Target, a DUF1540 domain-containing protein from unclassified Candidatus Epulonipiscium (possibly a single domain of it): MPRLICNVDTCGHHYDSLCGLNSIGITGSSATTDSETKCSNFITYAGASNSMTGGSLNLDVQCQAVNCTHNERQKCQADFISIAGINAFTESDTECSGFCPK

Starting binder, a nanobody (VHH) of 122 residues: QVQLVESGGGLVQAGGSLRLSCAASGSDFKILEMGWYRQAPGKQRELVAVINDLGYTYYADSVEGRSTISSDNAKNTVYLQLSSLKPEDTAVYYCNAKAASYYNYAFHYRYWGQGTQVTVSS

Predicted complex (target, then binder):
């Protein structure tokens, strides 16, 4: 399970550069660059009073980007990844900055 | 356009220390994250340490406890202090930055330095 830094501060799951989820999905099965990957769990608002408490340091990452050297059977085996997306409004504005093409 | 210039590499005895520096220059960009990678002969490039623009850090297990990454945002410079160096730390160390253009935040760019050699002799 990679260590995650999330730089998408507009995401409802974002908390202090962490993600409040226990697992995330990365899409981009045809990706050849990190800009062609996306975090599929991006949302603009996580709801009311919860639950941005206690973001996870390590996450389970399901990854469709098969051209990434860290992808093993659609799971990310990297020790570290980060998610980028300054001022993201949709998941299409996000990317996995840990993408490493074969 | 961002350019990364590394310095501080060299030959050092085992148990010694080095401080690597990486200065970012260019116009109209926001640095989101900077870090260090290394590649030893015959091995894959590996992440060493990362710091983001909020000061959050990550260290690879191989250097945890004997390295410190820090930044000077006024100079757009990141530093990697390595101590208790081992022959296994011998590699070319590359600076890396992820940046966004102030003109179009939808585009993020990754930049690499030229690399600086670190050689640790026993």

The site on the target included the strand residues Arg3, Ile5, Phe80 and Ser82, the helical residues Asp34 and Ser35, and loop residues between Asn7 and Leu18 and between Ala84 and Ser97. It thus mixed hydrophobic side chains with polar and acidic ones. Numbering was sequential along each chain and followed no antibody scheme. All structures were modeled, and the binding outcomes were predicted from them, not measured. Each round made its swaps in the parent, the best design up to that point.

Round 1 changed binder lysine 30 to arginine, aspartate 53 to serine and arginine 110 to tyrosine, and computed binding went down. The swaps fell in the binding loops CDR1, CDR2 and CDR3, respectively, keeping the first charge and removing the other two. Neither the starting design nor the variant could be placed reliably on the target, so no contact explained the decline.

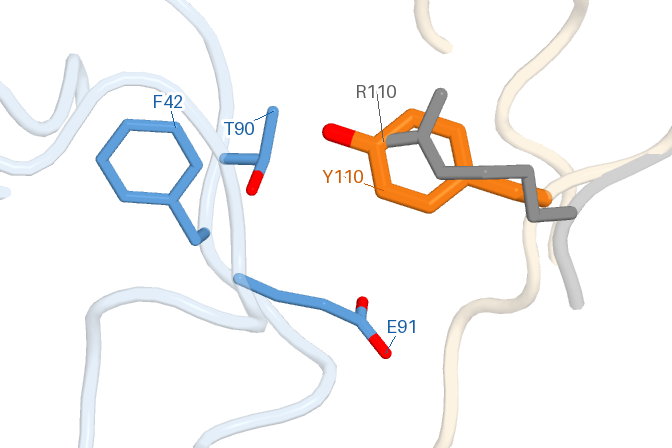
Arginine 110 to tyrosine near target Phe42, Thr90 and Glu91, with the parent laid onto the variant's pose; old side chains are gray, new ones orange and target residues blue. In every panel, a dashed line is a polar contact in that particular model; only those that persist from model to model count as bonds in the text.

In round 2, swapping valine 50 to phenylalanine in CDR2 and tyrosine 105 to tryptophan in CDR3 was predicted to be harmless, but no real help. Unlike the parent, the variant settled into a defined pose. Its Phe50 rested against target Ile5, Phe80 and Ser82, and its Trp105 against target Ile86 and Asn87. Large rings suit such partly hydrophobic patches, and the contacts did not show why no gain followed. The parent was kept.

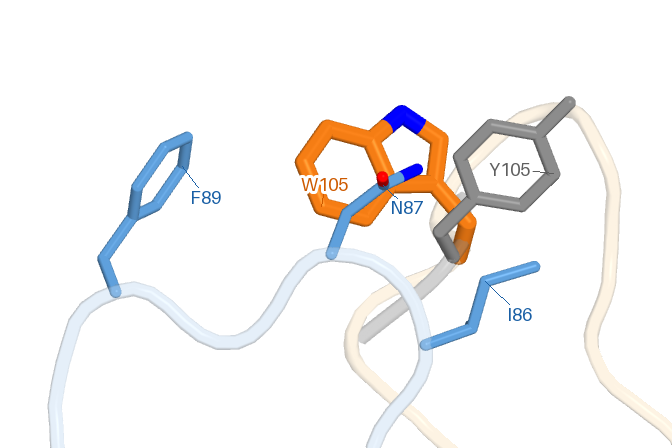
Tyrosine 105 to tryptophan, beside target Ile86, Asn87 and Phe89.

Round 3 took glutamate 33 to glycine in CDR1 and asparagine 52 to glycine in CDR2, giving a poorer predicted binder. Glycine removed two side chains able to form hydrogen bonds and may have loosened the loops, but there was no dependable pose in which to check this.

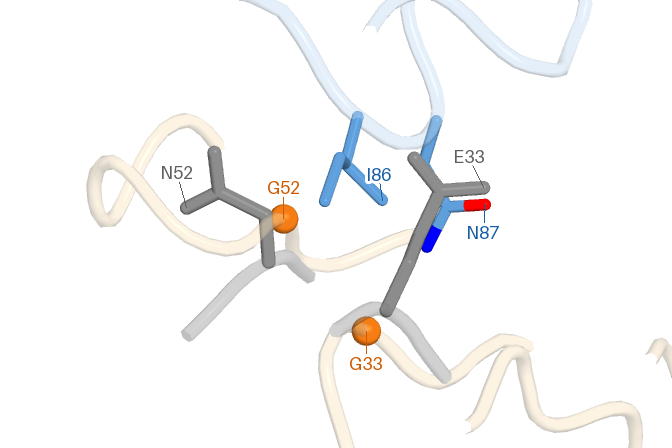
Glutamate 33 and asparagine 52 to glycine near target Ile86 and Asn87, with the parent laid onto the variant's pose.

Round 4 combined leucine 54 to tryptophan and tyrosine 58 to threonine in CDR2 with arginine 110 to glycine in CDR3. By the model, the variant was less likely to bind. Aromatic bulk moved within CDR2 and a positive charge left CDR3, while the binder's placement remained uncertain.

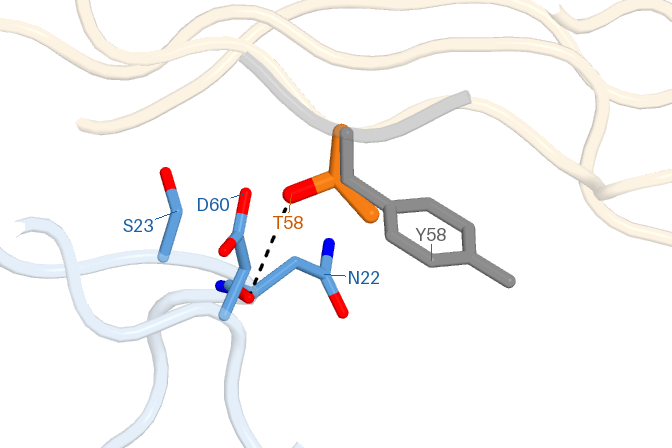
Tyrosine 58 to threonine near target Asn22, Ser23 and Asp60, with the parent superposed on the variant.

The swaps of round 5, glutamate 33 to leucine and tyrosine 58 to lysine, were together predicted to be harmful. An acid became hydrophobic and an aromatic ring gave way to a flexible cation. With no trustworthy complex before or after, neither change could be tied to a contact.

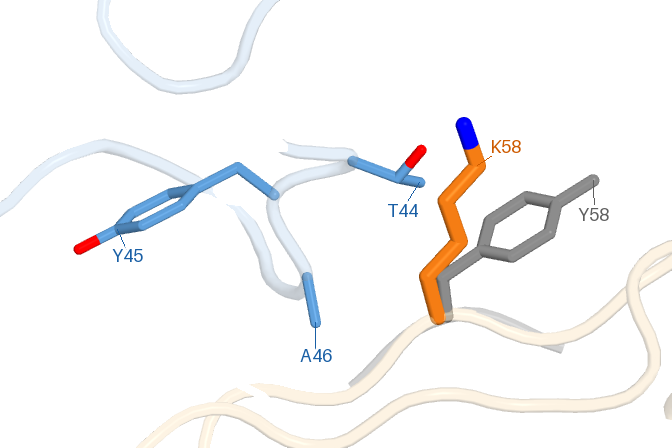
Tyrosine 58 to lysine near target Thr44, Tyr45 and Ala46, with the parent superposed on the variant.

In round 6, asparagine 52 to lysine and tyrosine 56 to alanine, both in CDR2, sent computed binding down. A short amide became a long charged chain, and a ring was cut back to a methyl group. The modeled complex was again too uncertain to supply a cause.

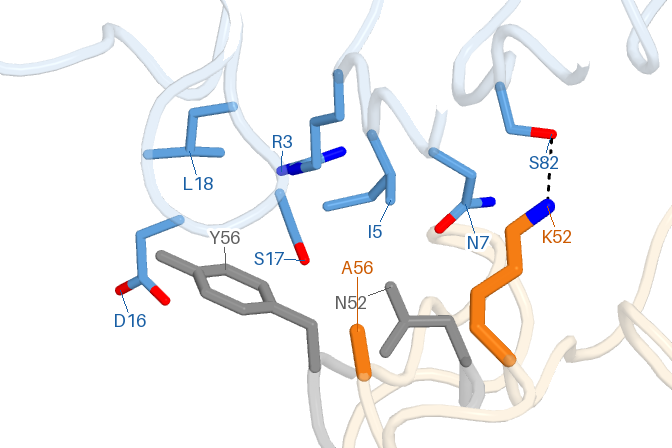
Asparagine 52 to lysine and tyrosine 56 to alanine, among target Arg3, Ile5, Asn7, Ser17 and Leu18.

Round 7 changed glutamate 33 to aspartate and tyrosine 56 to phenylalanine, and the result was a poorer predicted binder. Both swaps were conservative, shortening an acid by one carbon and removing a ring hydroxyl. No reliable pose emerged, and the starting design remained the parent.

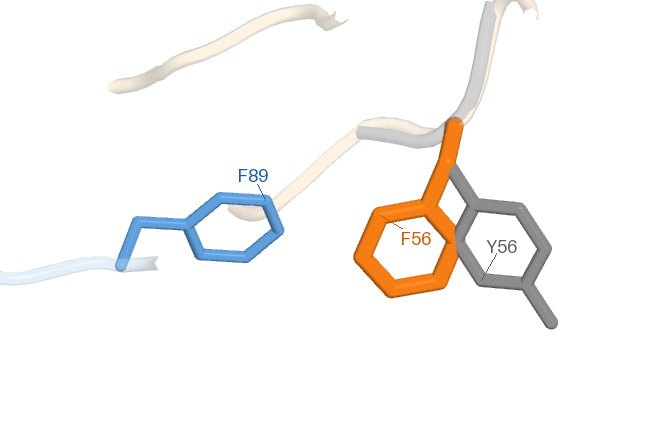
Tyrosine 56 to phenylalanine near target Phe89, with the parent laid onto the variant's pose.

Round 8 changed aspartate 53 to serine and leucine 54 to methionine in CDR2, and computed binding went up. The binder now had a defined pose, although its Ser53 made no lasting contact and its Met54 only grazed target His14, Asp16 and Ser17. Removing a negative charge may have eased the approach to an acidic surface, or flexible methionine may have fitted better than branched leucine. Neither swap was tested alone, and Ser53 had not been enough alongside the other swaps of round 1. This variant became the parent.

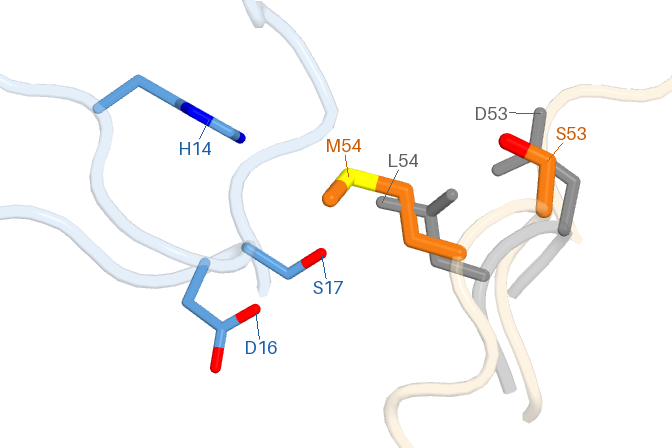
Leucine 54 to methionine and aspartate 53 to serine, beside target His14, Asp16 and Ser17.

In round 9, glutamate 33 to arginine, tyrosine 56 to phenylalanine and lysine 98 to leucine made the design far less likely to bind, by the model. In the parent, binder Glu33 had hydrogen-bonded to target Asn7 and Ser82. Binder Tyr56 had lain against target Arg3, Ile5, Ser17 and Leu18, with a hydrogen bond to Arg3, and Lys98 in CDR3 had formed salt bridges with target Asp34 and Glu95. The variant had no settled pose, plausibly because polar contacts were disturbed in all three loops at once, and it was dropped.

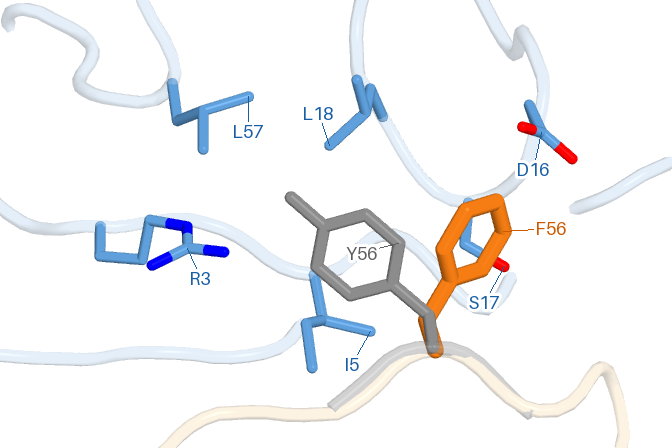
Tyrosine 56 to phenylalanine near target Arg3, Ile5, Ser17 and Leu18, with the variant laid onto the parent's pose.

Round 10 swapped leucine 32 to phenylalanine in CDR1 and tyrosine 105 to isoleucine in CDR3, giving a far better predicted binder. Where binder Leu32 had touched only target Ile86, the broader Phe32 also reached Asn7 and Ala84. Binder Tyr105 had rested on target Ile86 and Asn87, whereas Ile105 sat against Ala88 and Asp93.

Elsewhere, binder Met54 came against target Asn7, and binder Arg110 formed a salt bridge with target Asp34. Binder Lys98 traded its salt bridges for a hydrogen bond to target Ser82, and binder His108 lost a hydrogen bond to the backbone of target Ile86. A better fit around that target loop was a plausible reason for the gain, though neither swap could be credited alone. Both were carried forward.

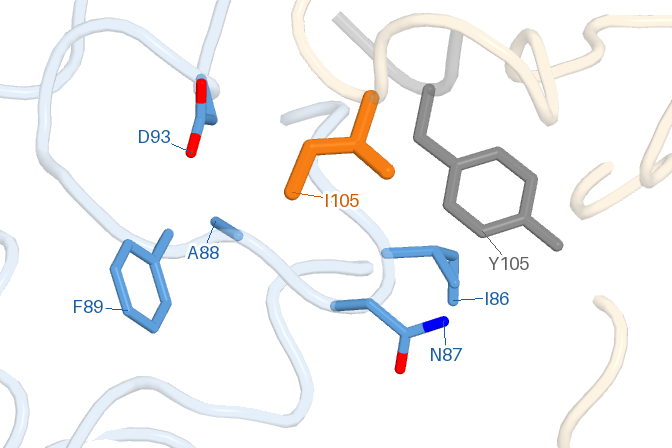
Tyrosine 105 to isoleucine, beside target Ile86, Asn87, Ala88, Phe89 and Asp93.

With lysine 30 to serine and phenylalanine 32 to tyrosine in round 11, computed binding went down. Both old CDR1 side chains had touched target Ile86, with Phe32 also covering Asn7 and Ala84, and neither replacement held a steady contact. Serine was probably too short, and the tyrosine hydroxyl may have been awkward to bury. Binder Tyr102 gained contact with target Asp93, but binder Lys98 let go of target Ser82 and Ser97, and binder Ile105 of target Ala88. The parent was kept.

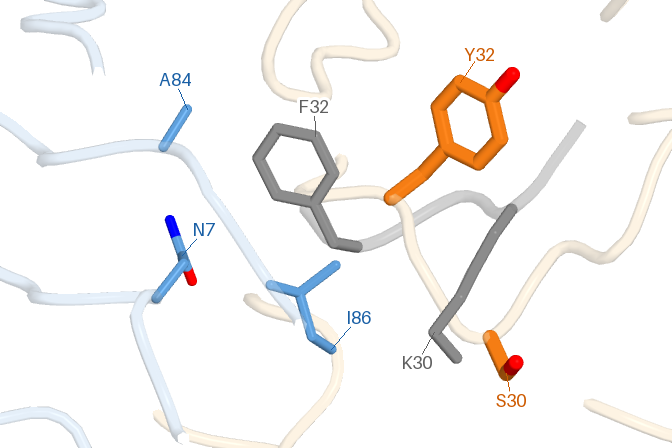
Phenylalanine 32 to tyrosine and lysine 30 to serine, with target Asn7, Ala84 and Ile86.

Round 12 introduced glutamate 33 to valine, tyrosine 56 to proline and tyrosine 58 to glutamate, a set predicted to be very harmful. The binder could no longer be placed with confidence. Valine could not make the hydrogen bonds of Glu33 to target Asn7 and Ser82, and proline lacked the aromatic ring that had covered target Ile5, Ser17 and Leu18. Binder Tyr58 had leaned on target Arg3 and Phe80. Glutamate might pair with that arginine, but would be a poor neighbor for the phenyl ring.

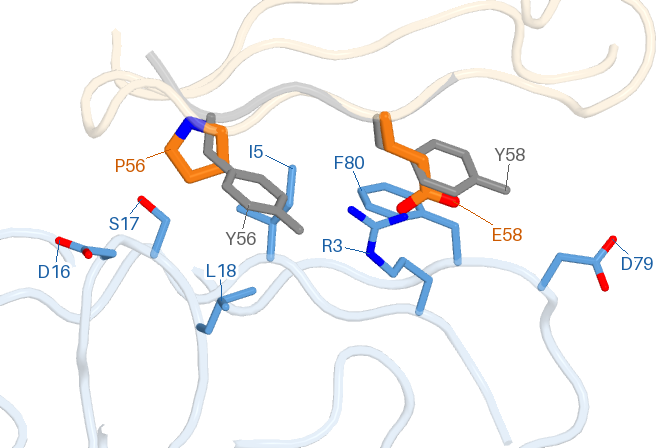
Tyrosine 58 to glutamate and tyrosine 56 to proline near target Arg3, Ile5, Leu18 and Phe80, with the variant laid onto the parent's pose.

Round 13 combined lysine 30 to serine, phenylalanine 32 to tyrosine and arginine 110 to aspartate, and the design was more likely to bind, by the model. The contacts lost in round 11 were lost again. So were the salt bridge from binder Arg110 to target Asp34 and its hydrogen bond to the backbone of target Ser97, and Asp110 found no steady partner. The pose shifted, however. Binder Ile31 now lay against target Ile86, whose backbone hydrogen-bonded to binder Ser101 and to the backbone of binder Ala100.

Only position 110 distinguished this variant from that of round 11, so aspartate accounted for the turnaround in this background. Its effect seemed indirect, perhaps because releasing the arginine's hold let CDR3 settle along the target loop. All three swaps passed into the new parent.

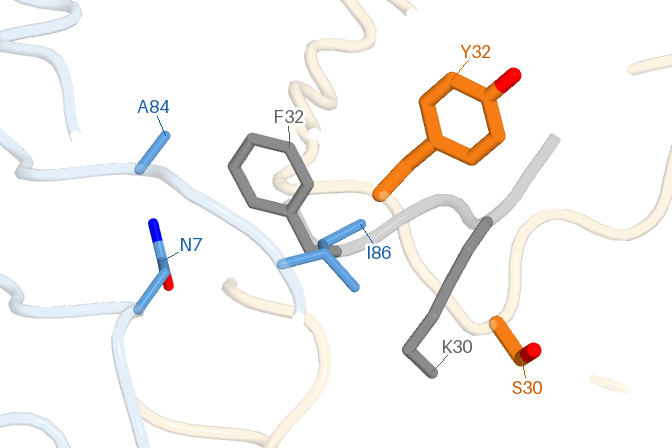
Target Asn7, Ala84 and Ile86, shown with the swaps phenylalanine 32 to tyrosine and lysine 30 to serine.

In round 14, tyrosine 32 to leucine and methionine 54 to aspartate sent computed binding sharply down. Binder Met54 had rested on target Asn7 and Asp9, whereas Asp54 kept no contact, possibly because the two acids repelled each other. The binder took a different pose, in which Leu32, replacing a tyrosine with no steady partner, merely brushed target Ile43.

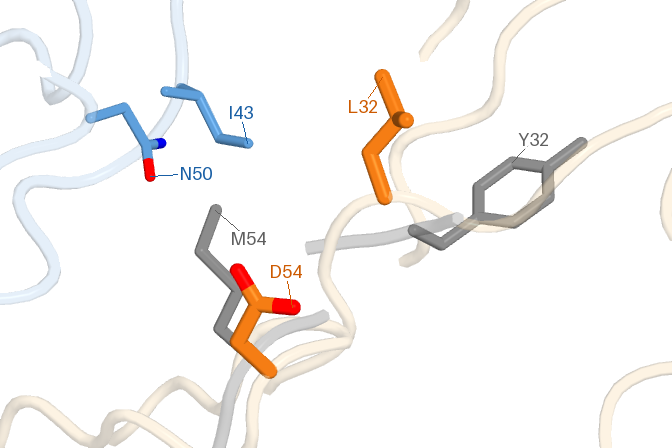
Methionine 54 to aspartate and tyrosine 32 to leucine near target Ile43 and Asn50, with the parent superposed on the variant.

Round 15 changed tyrosine 56 to tryptophan in CDR2 and tyrosine 102 to glycine in CDR3, yielding a far poorer predicted binder. Although larger, Trp56 kept only target Ser17 and Leu18 and lost Ile5. Binder Tyr102 had lain against target Ser35, Asp93 and Glu95 and hydrogen-bonded to Glu95, while glycine scarcely reached Asp93. Binder Ser101 gained packing against target Ile86, but binder Met54 slipped off target Asn7. Either swap, or both, could have driven the decline.

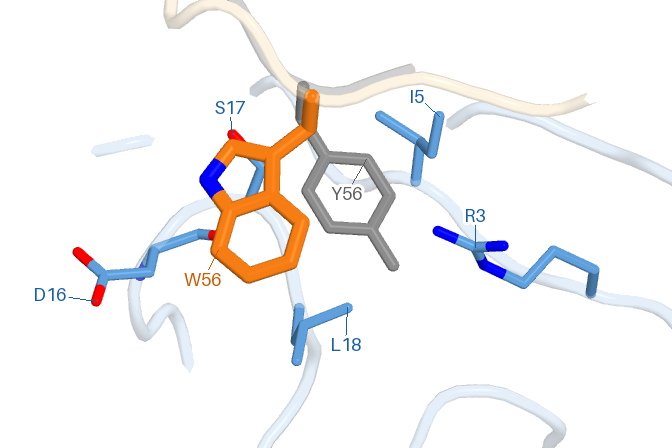
Tyrosine 56 to tryptophan, among target Arg3, Ile5, Asp16, Ser17 and Leu18.

The round 16 pair, asparagine 52 to serine and methionine 54 to aspartate, was predicted to be strongly harmful. Binder Asn52 had touched target Ile5 and hydrogen-bonded to Asn7 and Ser17, a span probably too wide for serine. No reliable pose remained. As in round 14, a large loss accompanied an acid at a position that had faced target Asp9, although that swap was never made alone.

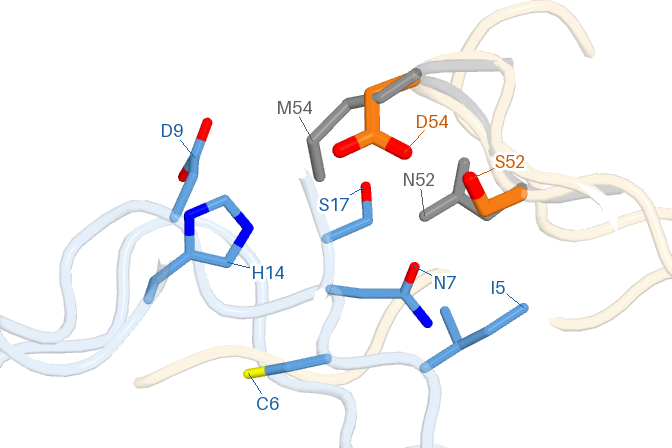
Asparagine 52 to serine and methionine 54 to aspartate near target Ile5, Asn7, Asp9 and Ser17, with the variant laid onto the parent's pose.

Round 17 took serine 101 to glutamate and tyrosine 103 to phenylalanine, both in CDR3, and computed binding went down steeply. Glu101 lay against target Ile86 without the serine's hydrogen bond to its backbone. Binder Tyr103 had covered target Asn87, Phe89 and Asp93, but Phe103 only skimmed Asn87. Binder Tyr102 gained a backbone hydrogen bond with target Ile86 while leaving Ser35 and Glu95. New contacts from binder Ala100 to target Ala84 and from binder His108 to target Ser35 apparently did not compensate for the lost tyrosine contacts.

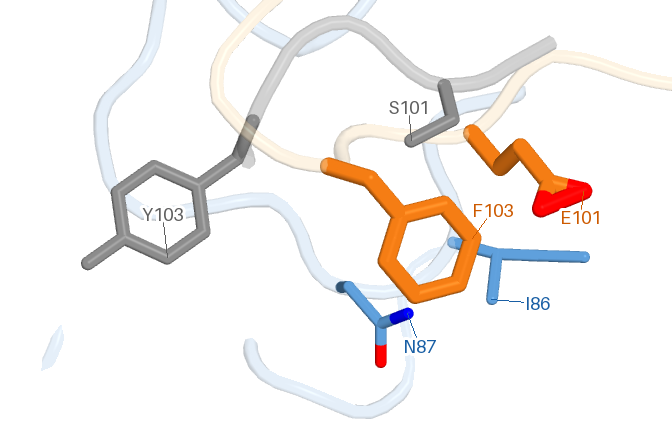
Tyrosine 103 to phenylalanine and serine 101 to glutamate near target Ile86 and Asn87, with the parent superposed on the variant.

In round 18, valine 50 to leucine, tyrosine 102 to glutamine and tyrosine 103 to phenylalanine left the design much less likely to bind, by the model. Its placement became uncertain. Binder Val50 had touched target Phe80, and since phenylalanine had fitted there in round 2, albeit in another background, bulk alone was a weak explanation. Altering both tyrosines that met the target around Asp93 seemed the likelier cause, but the swaps were not separated.

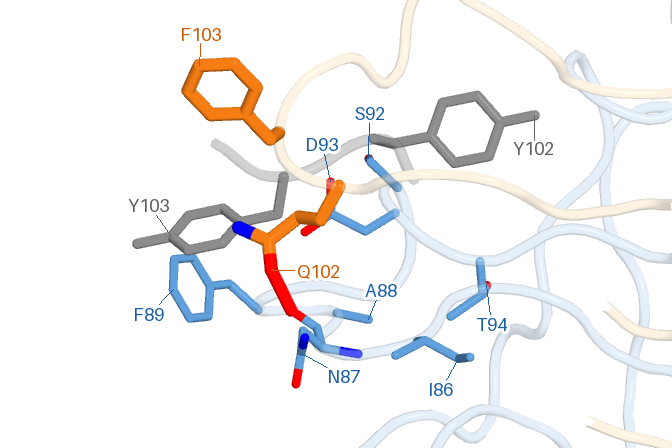
Tyrosine 102 to glutamine and tyrosine 103 to phenylalanine, with target Ile86, Asn87, Phe89 and Asp93.

The best design overall came from round 13 and was a far better predicted binder than the start, with a confidently modeled interface. It carried Ser53 and Met54 from round 8, Ile105 from round 10, and Ser30, Tyr32 and Asp110 from round 13.

Its sequence was: QVQLVESGGGLVQAGGSLRLSCAASGSDFSIYEMGWYRQAPGKQRELVAVINSMGYTYYADSVEGRSTISSDNAKNTVYLQLSSLKPEDTAVYYCNAKAASYYNIAFHYDYWGQGTQVTVSS

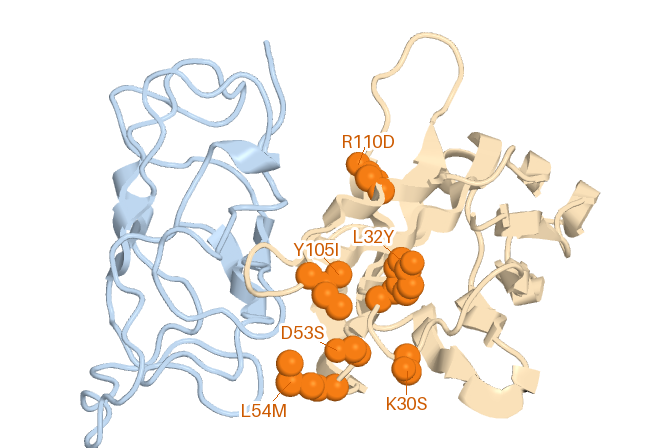
The whole final complex, with the target pale blue, the binder pale orange and the side chains that differ from the start as orange spheres.

Taken together, the predictions favored a binder that held two parts of this target. On the strands and nearby loops, they favored hydrogen-bonding side chains of suitable reach: binder Glu33 for target Asn7 and Ser82, and binder Asn52 for target Asn7 and Ser17. Around these lay uncharged packing residues, with binder Met54 on target Asn7 and Asp9, binder Tyr56 on target Ile5, Ser17 and Leu18, and binder Val50, Tyr58 and framework Leu47 on target Phe80.

Along the target loop from Ile86 to Glu95, they favored hydrophobic binder Ile31 and Phe107 against the Ile86 side chain, and small binder Ala100 and Ser101 bonded to its backbone. Binder Tyr102 and Tyr103 together covered target Asn87, Phe89, Asp93 and Glu95, and binder His108 hydrogen-bonded to target Asp34 and Glu95. With Ser30 and Tyr32 in the binder, aspartate was preferred to arginine at position 110, even without a contact of its own. The predictions disfavored designs that put an acid at binder position 54 or 101, replaced Glu33 or Asn52, or altered the tyrosines at 56, 58, 102 and 103, although each of those swaps was seen only in combination with others.